# Fitting a nanobody to a mixed surface on an SRPBCC family protein

How does a binder grip a surface where charged, polar and oily groups lie side by side? This site on an SRPBCC family protein spreads all three across helices, strands and loops. Covering a polar group costs it its contact with water, so a nanobody has to offer suitable chemistry in return while also matching the shape.

The target sequence is: MQTIEKSIEVDAPVGTVYNQWTQFEEFPLFMEGVERVEQLDDRRLHWVARFGGKRKEWDAEIVEQVPDQRVAWRSISGTPNEGQVRFTPTDRNGTVITLRLNFEPETTMERIAGSLGMVGSRVESDLRHFKDFIQHRQTETGAWRGEIRGGQTSGPGDSGAQ

The starting nanobody is: EVQLVESGGGLVQAGGSLRLSCAASGFTFSSSDMYWYRQAPGKQRVVVASIAYNGSAVYSNSVKGRFTISRDNAKNTVYLQMNSLKPEDTAVYYCARKIPPYPPYLHHWGQGTQVTVSS

Co-folded model of the target and the binder:
């Protein structure tokens, strides 16, 4: 597993930033290389993305989600990966987003180094585009405020009006 | 009752243009964000554009520079102008609105309008 961790400071309150992050199906609107996200229910997602021109597809499960604090996930099929995003309020009514990703390494040391650089640059770019989106908008497009612990959902909003 | 009714789809040659419309009712349109999604054959729905209540628009990379989302609050209608169409744009296009309190996977959907782009 290769690991990337990147942070960015966003000039928006933690509640706004977290709420926007829960809108996973909108990621193709600002994240470079994310082609599709389909949310199947409150815990399961289907992802399609490109890394270095290679199309990757996987199903993911949210294993921990705590409002205004963090979301953690792992792949359950397809390309192996896992990750966590954390949200830390600042003194200026802003938020630091810290994104950690673990993914399958390349097969050589040279490709391992190139893969880390490419994914790291993509993560920085994606965080910057997310920052630009929410800072220009100043309000989130939606929210999910339920809690997931040990892969189990609790709290409000785990099912909506149909 | 929320209703979203898409129209304007059809068959068009690559490089052509189409304009989709979505007539909305049953909610306060002027304060709602609106979305266009598409679903290609055998694929999942994916968002292609959104427009905020104030007219601010955002686009996926796959359509940026070619598609334009707009709204007319007097007519409760959202539009998608699609230019420079490619065969990979072939899909059913859905107008969507999120259901309050906005679970990320719950939307009101239209019935969709088919867009077919031939090479």

Every complex described here is a computed model, and every binding outcome is a prediction drawn from such models, with nothing measured. Residues are numbered sequentially along each chain, not by an antibody scheme, and CDR1, CDR2 and CDR3 are the nanobody's variable loops. Each candidate adds a mutation to the best design so far, called the reference, and is compared with it.

## 1. D33Y

What happens when D33Y replaces an aspartate in CDR1 with tyrosine? Predicted binding is reduced, and the starting design remains the reference.

The binder's D33 forms a salt bridge, a pairing of opposite charges, with R137 on a target helix. Tyrosine is neutral and much larger, so losing that pairing is a likely cause. The model cannot place this candidate with confidence, which leaves the tyrosine's contacts unknown.

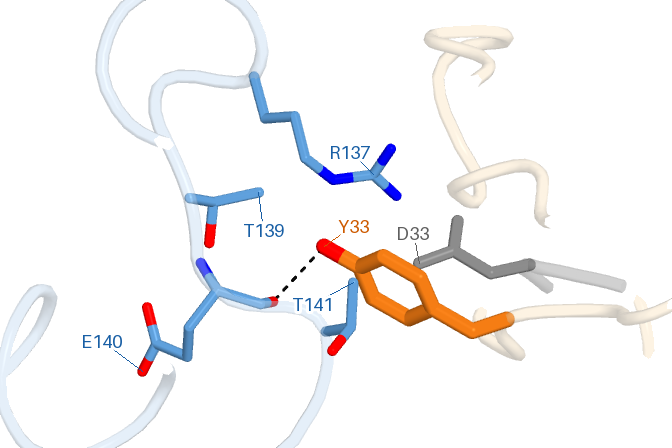
D33Y, with the old side chain in gray, the new one in orange, and target residues R137, T139, E140 and T141 in blue. Each close-up shows one of several predicted models, with close polar atoms joined by dashes; only those that persist from model to model count as bonds in the text.

## 2. V58A

How does the design respond when V58A trims a CDR2 valine to alanine? Predicted binding improves, and this candidate becomes the reference.

Valine rests against the target's L29 and F133, both hydrophobic helix residues, whereas alanine keeps only F133. Elsewhere, binder K98 loses its hydrogen bond to the backbone of target T141, and binder P104 leaves target Q23. These losses do not explain the gain, though a smaller side chain may sit more comfortably here.

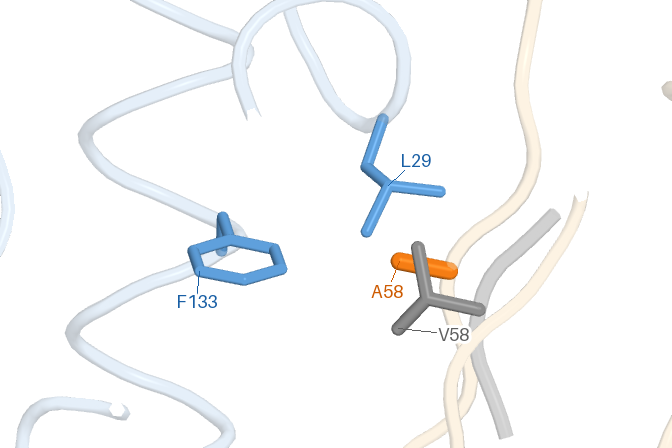
V58A beside the target's L29 and F133.

## 3. P101G

What follows when P101G exchanges a rigid CDR3 proline for flexible glycine? The model finds the design far more likely to bind, so G101 joins A58 in the reference.

The proline has no stable partner on the target, and glycine only grazes target A143. The neighboring binder residue Y102, however, gains contact with target loop residues P156 and G157. A plausible reading is that a freer backbone lets the loop position its other side chains better.

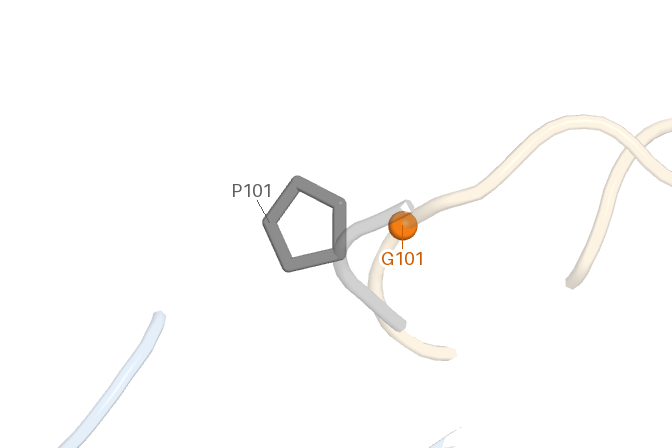
P101G, with no target residue near enough to be drawn.

## 4. Y53P

Does it matter if Y53P puts proline in place of a CDR2 tyrosine? Predicted binding is improved, and P53 is carried forward as well.

Tyrosine brushes the target's R137 and T139, and proline brushes only R137. Nearby, binder A52 settles against R137 and binder N54 hydrogen-bonds to the backbone of target H136, although binder Y102 loses target G157. Proline restricts the backbone and may hold CDR2 in a shape that suits this helix.

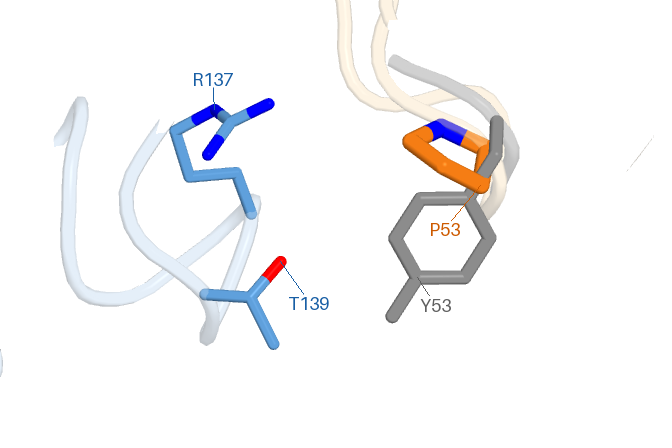
Y53P near the target's R137 and T139.

## 5. D33N

What if D33N turns the CDR1 aspartate into asparagine, its neutral counterpart? The candidate is less likely to bind, by the model, and D33 stays.

Asparagine hydrogen-bonds to target R137 and lies against target T141, but the salt bridge is gone. Binder residues A52, N54 and S56 also lose contacts with target H136 and R137, while CDR3 gains some. Because the two side chains are so similar in size, the result points to the negative charge.

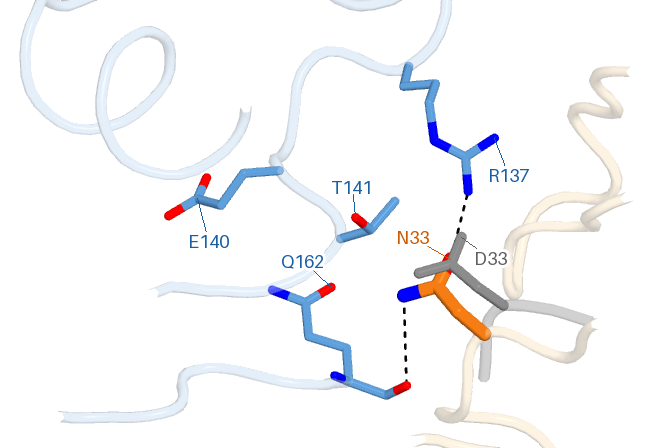
D33N among target residues R137, E140, T141 and Q162.

## 6. Y102S

How does Y102S, which swaps a CDR3 tyrosine for a small serine, fare? It reduces predicted binding, so the reference stands.

In the reference, Y102 lies against the target's loop residues W144, P156 and S159. Serine retains a hydroxyl but finds no lasting contact, probably because it is too short. Binder P104 and Y105 pick up contacts with target W144, D41 and D42, while CDR2 gives up contacts at target H136 and R137.

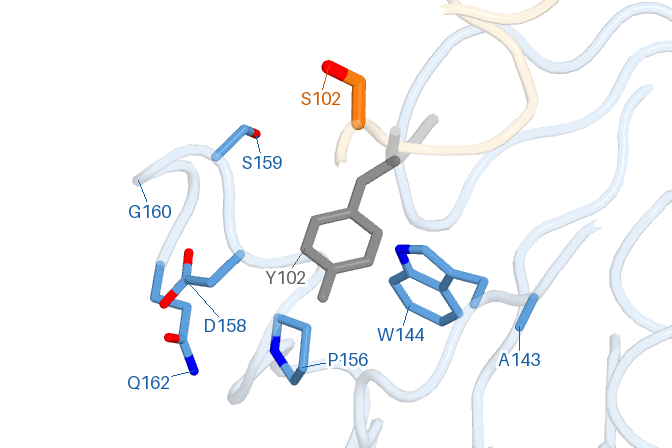
Y102S with target residues including W144, P156 and S159.

## 7. Y59M

What does Y59M do by replacing a CDR2 tyrosine with methionine? Predicted binding is essentially unchanged, and the reference keeps Y59.

Both side chains only skim the target's P28 and L29. With so little contact, the difference between an aromatic ring and a flexible chain appears to matter little.

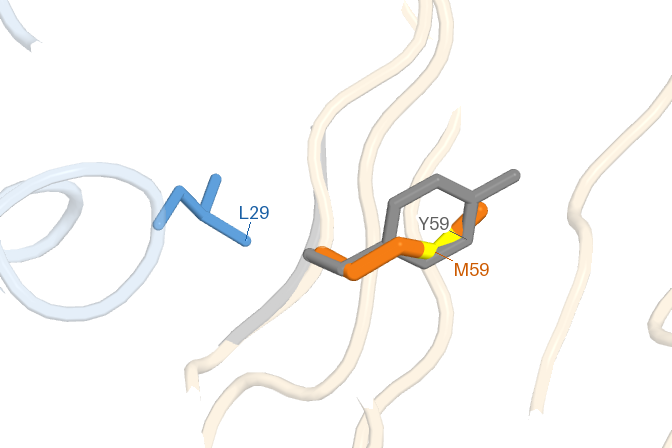
Y59M next to the target's L29.

## 8. P103H

What comes of P103H, which puts histidine in place of a CDR3 proline? The model rates binding as less likely, and the mutation is set aside.

Proline nestles against the target's Q39, D42 and W144. Histidine touches and hydrogen-bonds to W144 but gives up the other partners. Binder Y102 also loses W144 and CDR2 loses contacts, despite gains at binder P104 and Y105. A new hydrogen bond seems unable to repay the disturbed fit around it.

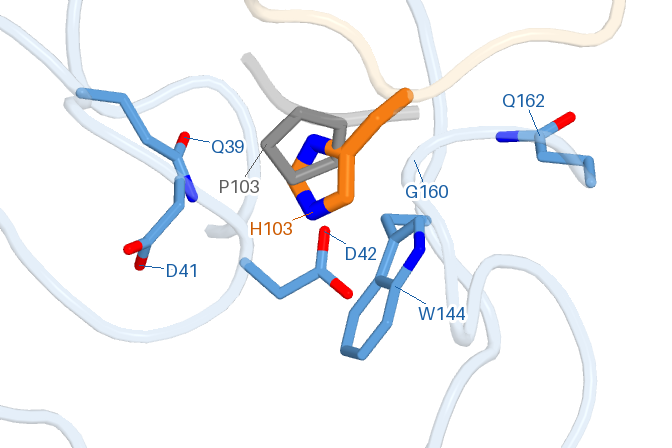
P103H with target residues including Q39, D42 and W144.

## 9. D33R

And if D33R reverses the charge of the CDR1 aspartate? Predicted binding is sharply reduced, leaving the reference as it is.

The salt bridge partner of target R137 becomes another arginine, and the model yields no reliable arrangement of the complex. Repulsion between like charges is a reasonable inference. It fits the pattern at this position, where neutral replacements hurt the prediction and a positive one hurts it badly.

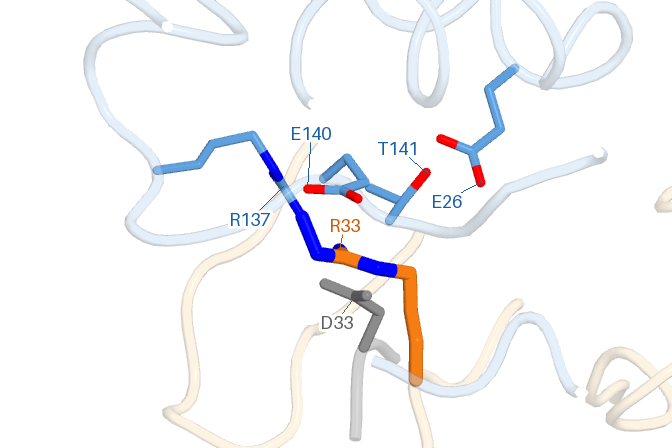
D33R with the target's E26, R137, E140 and T141.

## 10. Y35N

What is the effect of Y35N, which shortens a CDR1 tyrosine to asparagine? The design is about as likely to bind as before, by the model, and Y35 remains.

Tyrosine leans on target E26 and hydrogen-bonds to it. Asparagine makes no consistent contact, while binder S50 gains one with target L29. That gain may compensate, or the tyrosine's hydrogen bond may be worth little more than the bonds to water it replaces.

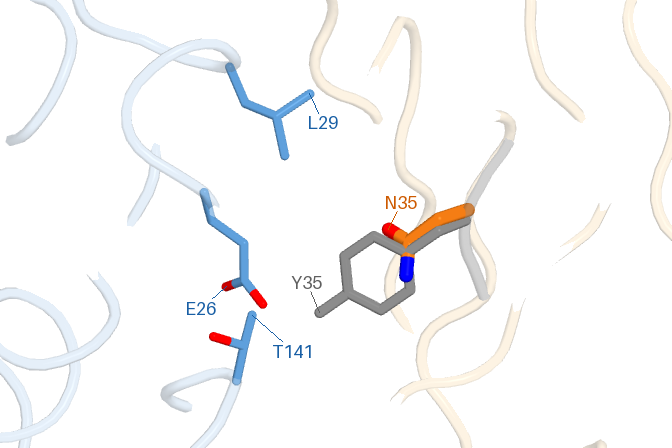
Y35N near target residues E26, L29 and T141.

## 11. K98P

How does the complex take K98P, a change from lysine to proline near the start of CDR3? Predicted binding falls steeply, and K98 is retained.

Lysine forms a salt bridge with target E26 and hydrogen bonds to target Q23 and T141. Proline scarcely reaches T141, and the nanobody shifts on the target. Binder Y35 and Y37 find new hydrogen bonds, but binder Y102 and P103 lose contacts. Both the missing charged group and the constrained backbone could contribute.

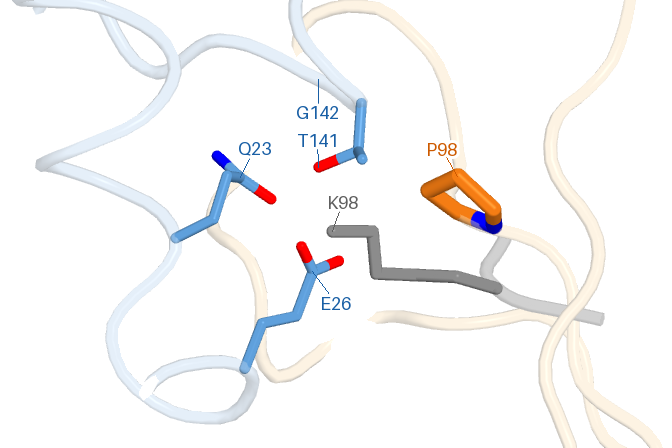
K98P with the target's Q23, E26, T141 and G142.

## 12. P103L

Where does P103L lead, with a hydrophobic leucine replacing the CDR3 proline? The model makes this candidate far less likely to bind, so P103 stays.

Leucine still meets target D42 and W144 but, like histidine, loses target Q39. CDR2 loses contacts at target H136 and R137, while binder P104 and Y105 gain others. Both replacements suggest that proline's compact ring shapes the loop, though the contacts do not explain why leucine costs more.

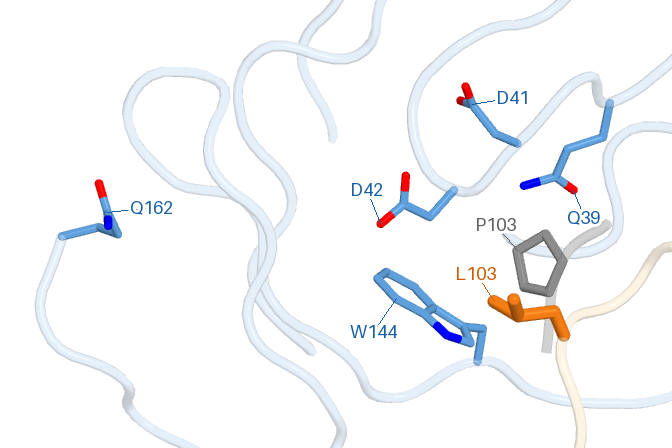
P103L among target residues including Q39, D41, D42 and W144.

## 13. Y102T

What happens when Y102T gives this CDR3 position a branched threonine? Predicted binding is reduced, and the reference keeps its tyrosine.

Threonine makes only glancing contact with target A143 and D158, in place of tyrosine's fit against target W144, P156 and S159. The surrounding gains and losses resemble those with serine. An extra methyl group is apparently no substitute for a broad ring.

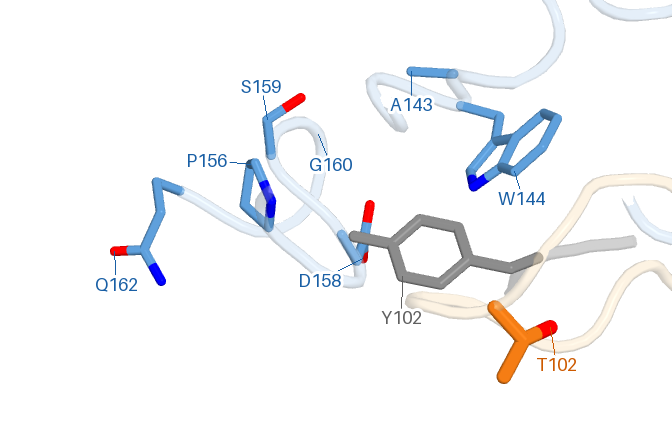
Y102T with target residues including A143, W144, P156 and D158.

## 14. Y102G

What if Y102G removes that side chain altogether? Binding becomes less likely in the model, and the mutation is dropped.

Glycine just grazes target A143, and the ring's contacts vanish. Binder P104 and Y105 gain contacts, while binder N54, S56 and P103 lose some. Compare position 101, where glycine replaces a residue with no stable partner. Here it removes a side chain that appears to be doing useful work.

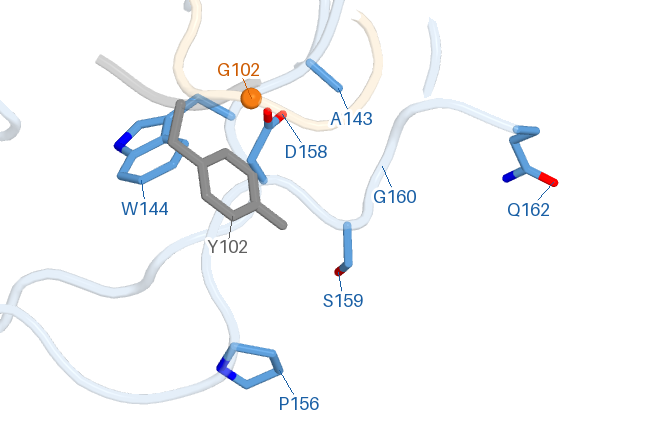
Y102G near target residues including A143, W144 and P156.

## 15. Y102F

How does Y102F compare, with phenylalanine in place of the tyrosine? It leaves predicted binding about the same, and Y102 remains in the reference.

Phenylalanine lacks the hydroxyl and no longer rests on target P156 or S159, but it keeps target W144. Serine, threonine and glycine all lose that tryptophan contact. Together, these candidates suggest that an aromatic ring against W144 matters and that the hydroxyl is dispensable.

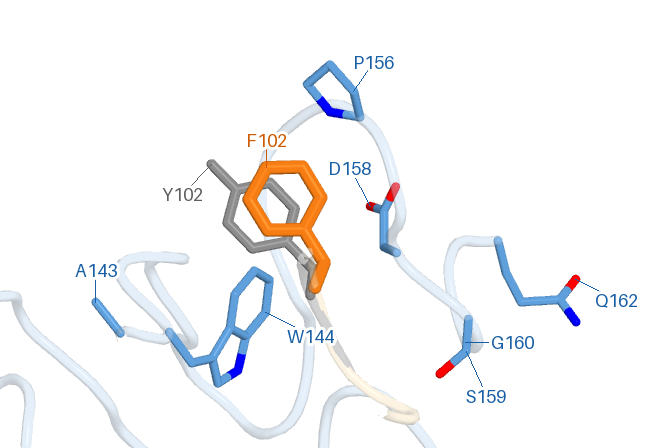
Y102F beside target residues including W144, P156 and S159.

## 16. K98Q

What results when K98Q replaces the CDR3 lysine with polar, uncharged glutamine? Predicted binding is greatly reduced, and the lysine stays.

Glutamine hydrogen-bonds to target E26, but the salt bridge and the bonds to target Q23 and T141 are lost. Binder A52, N54 and Y102 lose contacts too, despite gains elsewhere. Since glutamine lacks proline's backbone constraint, the likeliest cause common to both is the loss of lysine's positively charged tip.

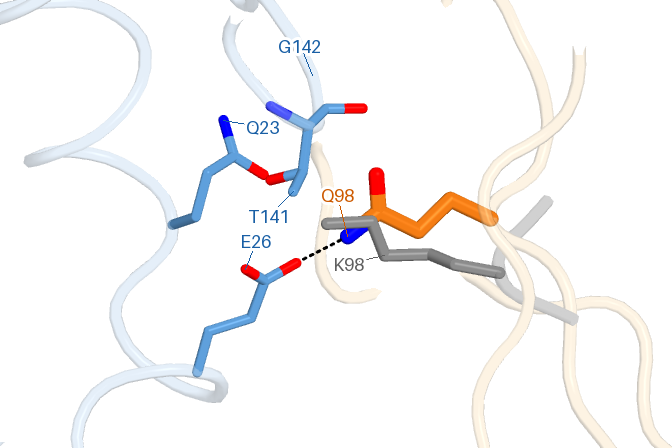
K98Q among the target's Q23, E26, T141 and G142.

## The resulting design and what this target favors

The best design of the series is candidate 4, which carries V58A, P101G and Y53P. Its predicted binding is greatly improved over the start, and its interface is modelled with confidence.

Its sequence is: EVQLVESGGGLVQAGGSLRLSCAASGFTFSSSDMYWYRQAPGKQRVVVASIAPNGSAAYSNSVKGRFTISRDNAKNTVYLQMNSLKPEDTAVYYCARKIPGYPPYLHHWGQGTQVTVSS

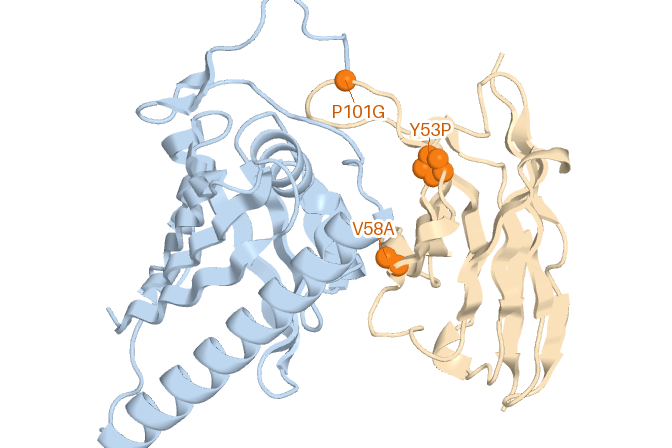
The whole final complex, with the target in pale blue, the binder in pale orange, and the side chains that differ from the start as orange spheres.

The predictions favor a binder that answers the target's charges, with a negative aspartate at position 33 facing target R137 and a positive lysine at 98 reaching target E26, Q23 and T141. Around target W144, they favor an aromatic ring at binder position 102, either tyrosine or phenylalanine, followed by proline at 103.

In support, the model prefers a small alanine at binder position 58 against target F133, along with proline at 53 and glycine at 101, which probably act through loop shape. Binder positions 35 and 59 tolerate the replacements tried. The changes to avoid, by these predictions, are neutralizing or reversing the charge at 33, removing the charge at 98, shrinking 102 to a small residue, and putting a bulkier side chain at 103.